Editing a nanobody against a HigA antidote protein

The target is a HigA family addiction module antidote protein from Leptolyngbyaceae: MTETRFNHLPLCDRPMPAAEVIKDMYMEDMSGAQLATAIDVSASTVSRMLNGKSALTPELAIKICAHIGGSPAVLMRIETEYRLAIAQLETDTSKIKPRELVTA

The starting nanobody, numbered sequentially along its chain, is: QVQLVESGGGLVQPGGRLRLSCAASGFTSPILFMQWYRQSPGTERELVAAILSSDGFTDYGDSVKGRFTISRDNAKTTVYLEMNSLKPEDTATYYCSAWARRRQYWGRGTQVTVSS

The predicted pose of the binder on its target:
Amino acid sequence: MTETRFNHLPLCDRPMPAAEVIKDMYMEDMSGAQLATAIDVSASTVSRMLNGKSALTPELAIKICAHIGGSPAVLMRIETEYRLAIAQLETDTSKIKPRELVTA
Amino acid sequence: QVQLVESGGGLVQPGGRLRLSCAASGFTSPILFMQWYRQSPGTERELVAAILSSDGFTDYGDSVKGRFTISRDNAKTTVYLEMNSLKPEDTATYYCSAWARRRQYWGRGTQVTVSS
């Protein structure tokens, strides 16, 4: 899914899913199916992540980086920032009240 | 012209310290993250450290964790690698790398030699 709700931000501040980084950094030379075979994961699992139908998981990030290089921690940070940003746009908290702290 | 220029390498005794720098210039797109890799002859390149441009989040290879620190200047165009408690095993060519848009860019490398 191409997200445009952050276009008002400078490019370096726009959140993006880790899937786009993975596709752009290392997937010029292989297909998602080839990646799935290389890391011993079902083609469906890789396809869903690359197409935005599922989030990148820590286990998948570790396996991908073992094959194509890079840092799974950085990829997970990117993914978490993206998912939180999307969730903040879509989650209504107006009916949730902060907990009252007990005063001394 | 996109350039990554490493500096600060040299010869140091075991237990010593060095500070590497990587100056980025000529980028027309924002850098998403920068990394340090190292390679000894006959081995594969090994990730040493990474820093995410958006919030400064850092990651390190297991062999250097606790001894090396990656950081950046306020303009986010120069990254540093502070190397402490250096060991002979740290001897390698150290390469700076940056990812911007659809490309990973590499510097020419700087040599670090740790020897008695």

Every structure and outcome here is a computed prediction, and none comes from a lab measurement.

After p.Gln104Arg in the binder's CDR3, is the target predicted to be bound more or less avidly? Result: apparently neither. Gln104 only grazes target Met25 and Tyr26, and arginine keeps just the light touch on Met25. Nearby, the binder's Arg102 loses its salt bridge to target Asp24, with no evident net cost. The starting design remains the baseline, the best design so far.

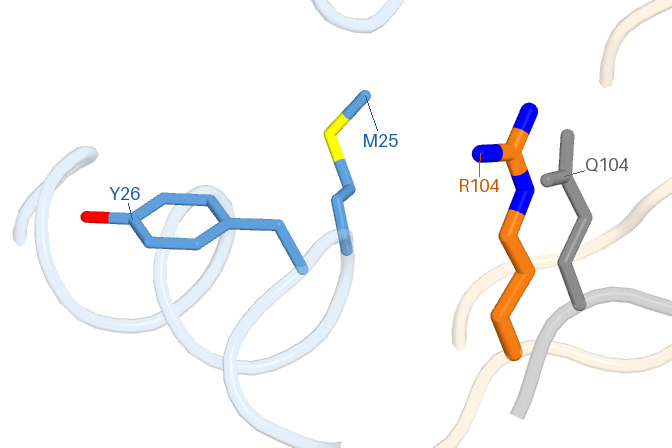
The p.Gln104Arg edit beside target Met25 and Tyr26, with the old side chain in gray, the new one in orange and target residues in blue. These views use one predicted model apiece and draw its polar contacts as dashes; some don't hold up in repeat predictions, and the text doesn't count them.

If p.Asp59Leu were built into CDR2, would it be expected to beat the baseline? Result: probably not; it falls far short. Asp59 hydrogen-bonds to target Ser71 and rests against Ala73. Leucine is similar in size, but its side chain cannot hydrogen-bond, and the candidate has no reliable modelled pose. That suggests the polar link to Ser71 matters, so Asp59 stays.

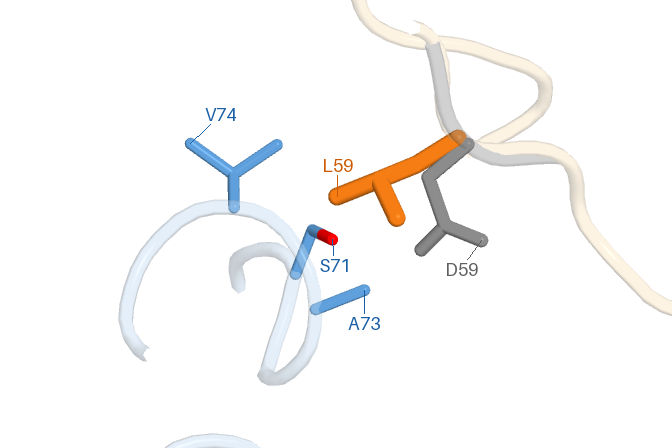
The p.Asp59Leu candidate laid onto the baseline pose, near target Ser71, Ala73 and Val74.

Does the p.Gln35Asn candidate, edited in CDR1, lose predicted affinity? Result: no, it is about preserved. The shorter amide trades faint contact with target Gly70 and Ser71 for equally faint contact with Met25. Neither side chain seems to carry much of the interface, and the baseline keeps Gln35.

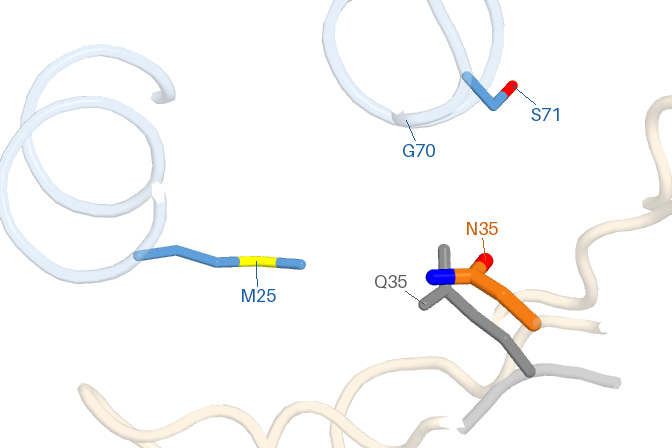
The p.Gln35Asn edit with target Met25, Gly70 and Ser71.

Does p.Arg102Asn in CDR3 weaken modelled binding? Result: no, binding looks essentially unaffected. Arg102 lies against target Asp24 and forms a salt bridge with it, while the short, neutral asparagine hardly reaches it. The bridge appears dispensable in this design, perhaps because water competes for the charges. With nothing gained, Arg102 stays.

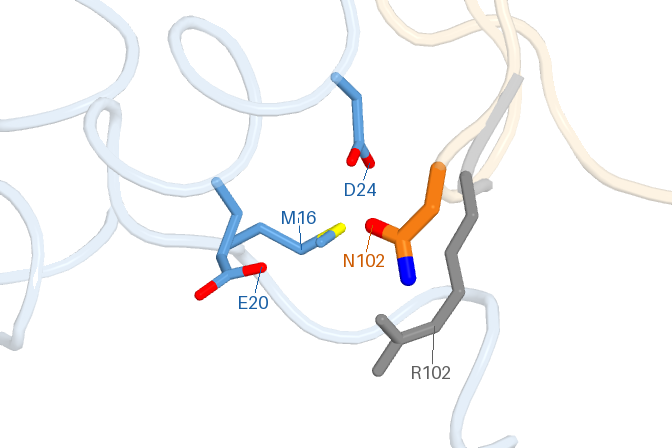
The p.Arg102Asn edit near target Met16, Glu20 and Asp24, with the old binder laid onto the new pose.

Is p.Leu52Phe in CDR2 expected to increase affinity? Result: no; a decrease is expected. Leu52 nestles against Arg77 and Ile78 on a target helix. Phenylalanine is also hydrophobic, but it is larger and more rigid, and this candidate's placement is uncertain. The ring may not fit where leucine does, and the edit is dropped.

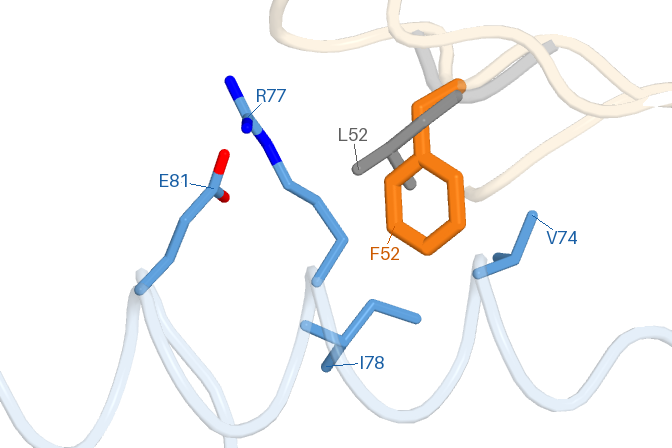
The p.Leu52Phe candidate laid onto the baseline pose, beside target Val74, Arg77, Ile78 and Glu81.

With p.Trp99Val in CDR3, does the modelled binder hold the target more or less avidly? Result: more avidly, it seems. Trp99 spreads over target Val21, Asp24 and Met25, whereas valine keeps only Met25. The binder's Arg102 also loses its packing and salt bridge with Asp24. These losses do not explain the gain, though the bulky indole may have been an awkward fit. This candidate becomes the baseline.

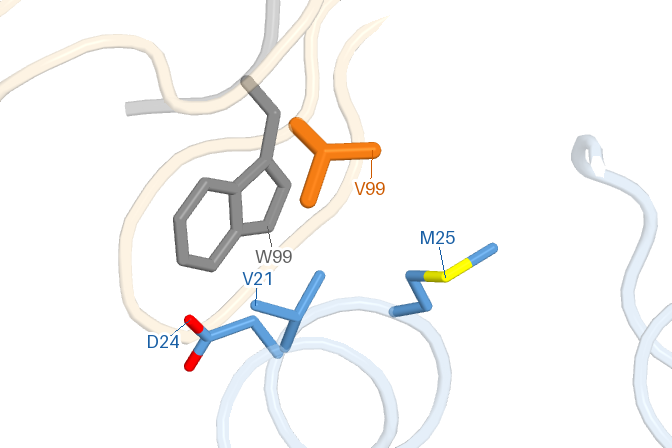
The p.Trp99Val edit facing target Val21, Asp24 and Met25.

Would a binder carrying p.Ala50Arg in CDR2 be predicted to outdo the new baseline? Result: probably not; it trails by a wide margin. Ala50 just brushes target Ser71 and Val74, and with arginine the complex has no dependable pose. A long, charged side chain plausibly has neither room nor an acidic partner here. Light contact need not mean free space, and Ala50 is retained.

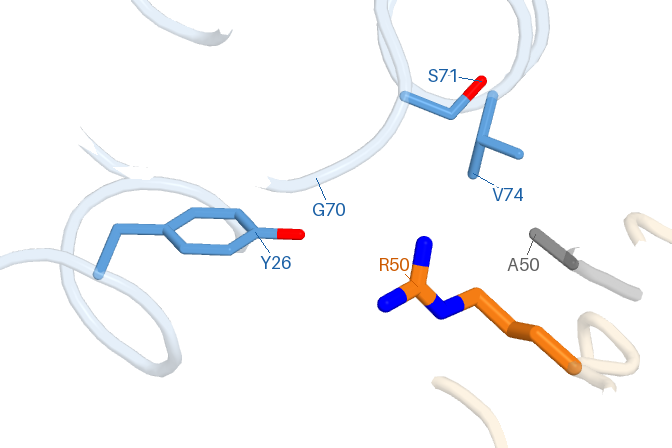
The p.Ala50Arg edit with target Tyr26, Gly70, Ser71 and Val74.

Does p.Ser29Gly + p.Val99Trp + p.Ala100Thr + p.Gln104Ala, spanning CDR1 and CDR3, cost predicted affinity? Result: yes, a great deal. Binder position 29 makes no steady contact either way. The restored tryptophan packs only against target Met25, as valine does, while positions 100 and 104 lose their light touches around Asp24 and Met25. Binder Ser54 gains a hydrogen bond to target Glu81, but Asp59 stops packing against Ser71.

The drop agrees with the earlier preference for valine over tryptophan, although it cannot be assigned to any one edit. None is kept.

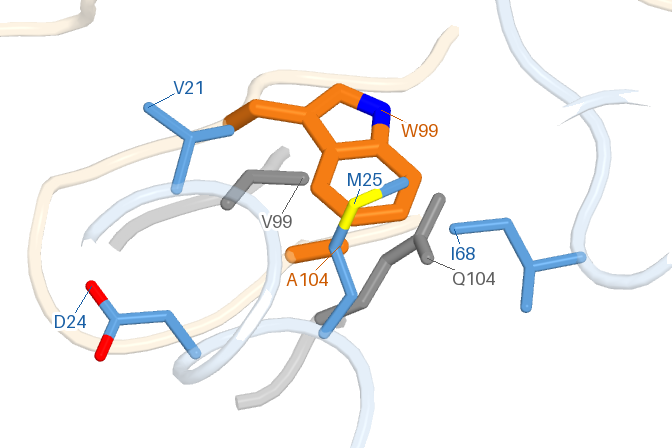
The p.Val99Trp and p.Gln104Ala edits near target Val21, Asp24, Met25 and Ile68.

Does p.Leu32Trp + p.Leu52Tyr + p.Asp55Trp + p.Ala100His, touching all three CDRs, weaken computed binding? Result: yes, severely. In the baseline, Leu32 leans on target Met16, Leu52 on Arg77 and Ile78, and Ala100 lightly on Asp24. Asp55 forms a salt bridge with target Arg77, though it also sits near the like-charged Glu81.

The candidate puts a ring at every edited position, removes that acid and yields no trustworthy pose. Crowding is a reasonable guess, in line with phenylalanine at 52, but the causes cannot be separated. The baseline stands.

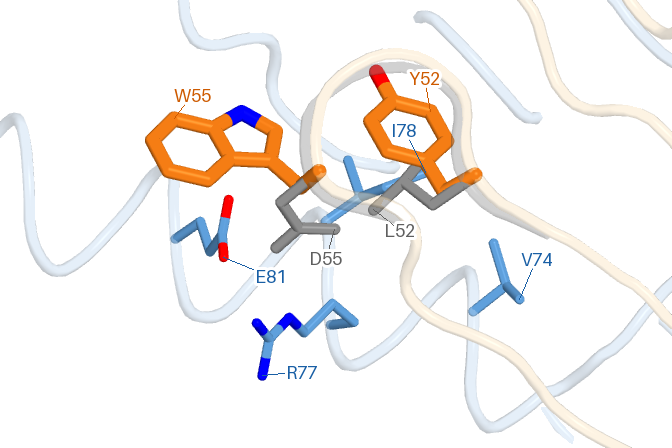
The p.Asp55Trp and p.Leu52Tyr edits laid onto the baseline pose, by target Val74, Arg77, Ile78 and Glu81.

Should p.Phe57Met in CDR2 raise predicted affinity? Result: no; a decrease is expected. Both side chains lie against target Ala73, Val74 and Arg77, so the contacts alone do not account for the difference. A flat, rigid ring may cover this helical surface better than flexible methionine, and Phe57 stays.

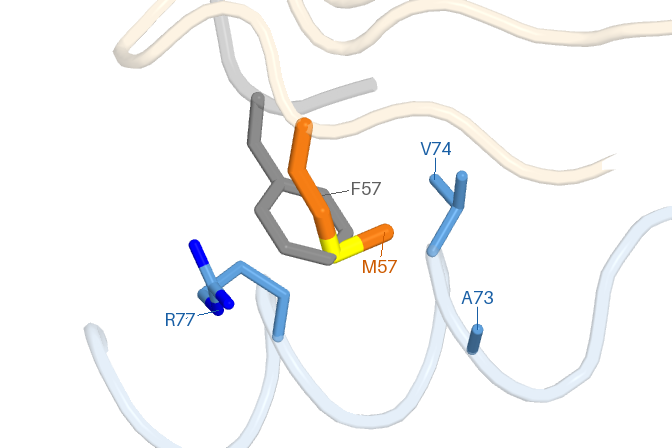
The p.Phe57Met edit against target Ala73, Val74 and Arg77.

After p.Asp59Trp in CDR2, is modelled binding more or less avid? Result: much less avid, it seems. Like aspartate, tryptophan hydrogen-bonds to target Ser71 and packs against Ser71 and Ala73. Binder Leu47 even gains contact with target Gly70, and binder Arg101 with target Leu11. The contacts leave the drop unexplained. Taken with leucine, it suggests that a hydrogen bond is not enough and that aspartate's compact shape or charge matters. The edit is discarded.

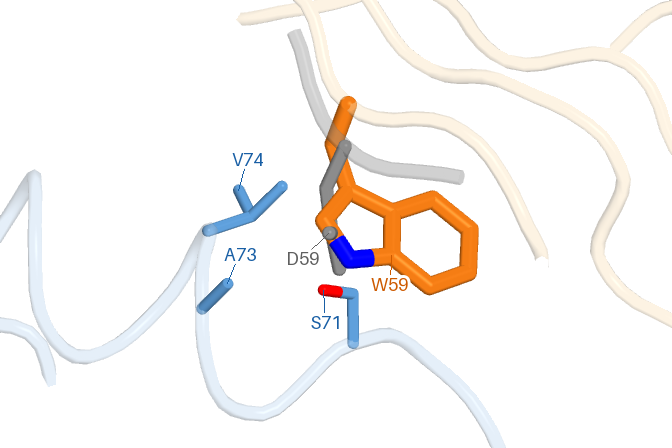
The p.Asp59Trp edit beside target Ser71, Ala73 and Val74.

Assuming p.Val99Gly were made in CDR3, would it be expected to beat the baseline? Result: probably not; it falls short. Glycine only skims target Met25, where valine packs. Binder Phe33 also loses target Val74, although Ser54 picks up a hydrogen bond to Glu81. Removing the side chain may leave a gap or loosen the loop, so smaller is not simply better here. Val99 remains.

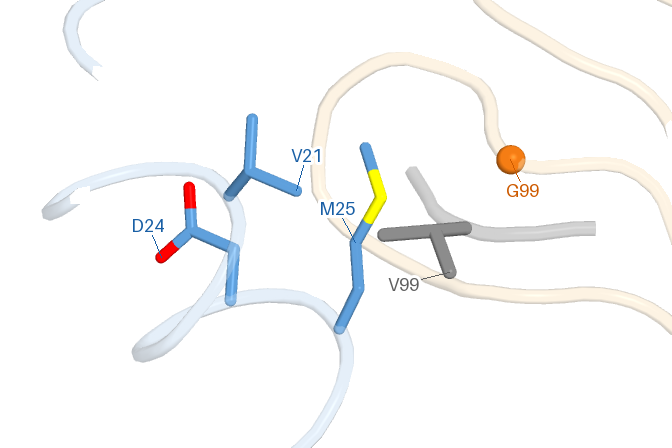
The p.Val99Gly edit with target Val21, Asp24 and Met25.

Does the p.Ser54Arg candidate, edited in CDR2, lose predicted affinity? Result: no, it gains. Serine makes only glancing contact with target Glu81. Arginine reaches further, brushing Cys12, Asp13, Arg14 and Pro15 as well. None of these contacts is firm, but a positive charge plausibly suits the acidic Asp13 and Glu81, especially with the binder's own Asp55 close to Glu81. This is the new baseline.

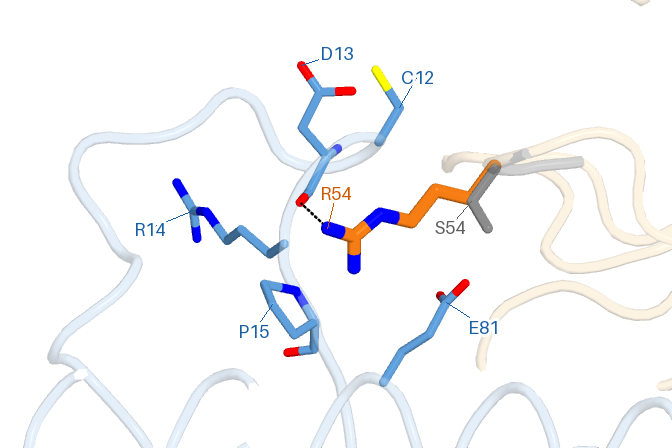
The p.Ser54Arg edit near target Cys12, Asp13, Arg14, Pro15 and Glu81.

Does p.Thr58Ala + p.Val99Tyr + p.Ala100Tyr + p.Gln104Met, across CDR2 and CDR3, weaken modelled binding? Result: no, it strengthens it. Tyr99 leaves valine's partner, target Met25, to pack against Met16, Val21 and Asp24, and it hydrogen-bonds to Asp24. Met104 takes up the packing on Met25, which glutamine only grazed. Ala58 and Tyr100 make no steady target contact.

Other contacts shift too. Binder Arg102 gains packing on target Met16 and a salt bridge to Glu20, Leu32 moves from Met16 to Ile78, Pro30 lets go of Leu11, and Arg101 leaves Met16. A ring with a polar tip seems suited to this partly oily, partly acidic patch, but no edit can be credited alone. All four enter the baseline.

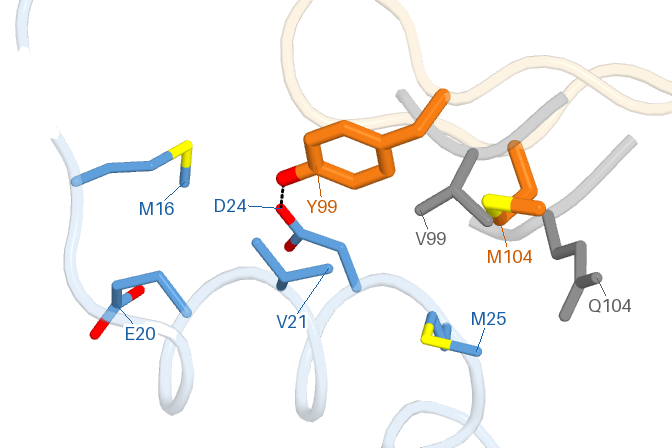
The p.Val99Tyr and p.Gln104Met edits with target Met16, Glu20, Val21, Asp24 and Met25.

Is p.Phe57Asp in CDR2 expected to increase affinity? Result: no; a decrease is expected. Aspartate still touches target Arg77 and adds a salt bridge to it, but gives up the ring's packing on Ala73 and Val74. As with methionine, the likely lesson is that the ring's broad coverage is hard to replace, even with a complementary charge. Phe57 is kept.

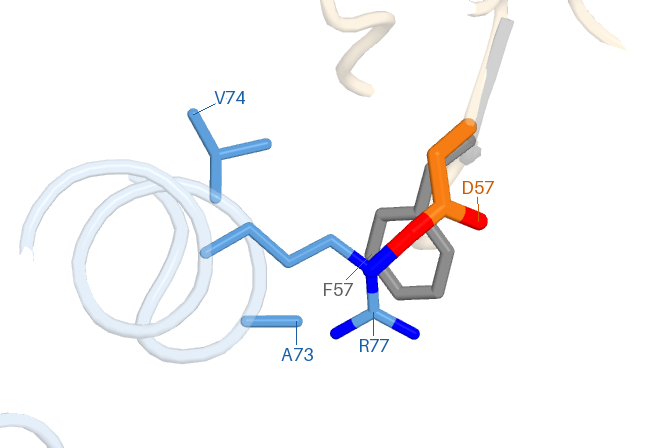
The p.Phe57Asp edit against target Ala73, Val74 and Arg77.

With p.Phe57Glu + p.Asp59Asn + p.Tyr99Ile + p.Arg102Tyr in CDR2 and CDR3, is the target predicted to be bound more or less avidly? Result: far less avidly, it seems. The edits remove the ring lying on target Ala73, Val74 and Arg77, the acid beside Ser71, the hydroxyl bonded to Asp24, and the positive charge paired with Glu20 and Asp24. No convincing pose emerges. Earlier losses at binder positions 57 and 59 make those edits suspects, but blame cannot be apportioned, and the baseline is unchanged.

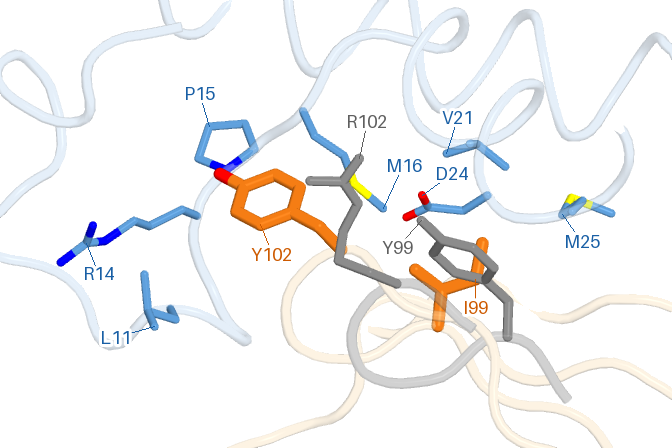
The p.Arg102Tyr and p.Tyr99Ile edits near target Met16, Val21, Asp24 and Met25.

The best design overall differs from the start by p.Ser54Arg + p.Thr58Ala + p.Trp99Tyr + p.Ala100Tyr + p.Gln104Met. Its modelled interface is confident, and it is predicted to bind far better than the starting nanobody.

Its sequence is: QVQLVESGGGLVQPGGRLRLSCAASGFTSPILFMQWYRQSPGTERELVAAILSRDGFADYGDSVKGRFTISRDNAKTTVYLEMNSLKPEDTATYYCSAYYRRRMYWGRGTQVTVSS

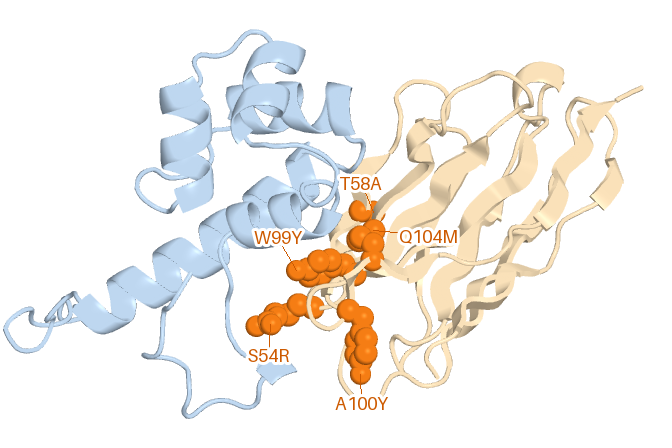
The whole final complex, with the target in pale blue, the binder in pale orange and side chains that differ from the start as orange spheres.

The predictions favor a binder whose CDR2 closely fits the target's surface from Ser71 to Glu81. That means a compact acid at 59 for Ser71, a phenylalanine ring at 57 over Ala73, Val74 and Arg77, leucine at 52 against Arg77 and Ile78, and a small residue at 50. Binder Asp55 pairs with target Arg77, and Arg54 forms a salt bridge with Glu81 in the final model. Around them, binder Pro30, Leu32 and Phe33 cover target Cys12, Val21, Val74 and Ile78, while framework Leu47 rests on Ser71 and Tyr37 hydrogen-bonds to the backbone of Gly70.

In CDR3, the predictions favor hydrophobic cover for target Met25, from either Val99 or Met104. The best arrangement, seen only as a combination, has Met104 there, Tyr99 packing on Met16 and Val21 and bonding to Asp24, and Arg102 meeting Glu20 and Asp24.

They disfavor extra bulk at binder positions 50 and 52, hydrophobic replacements for Asp59, loss of the ring at 57, and either tryptophan or glycine at 99. On this target, added contacts or a new salt bridge do not by themselves promise better predicted binding.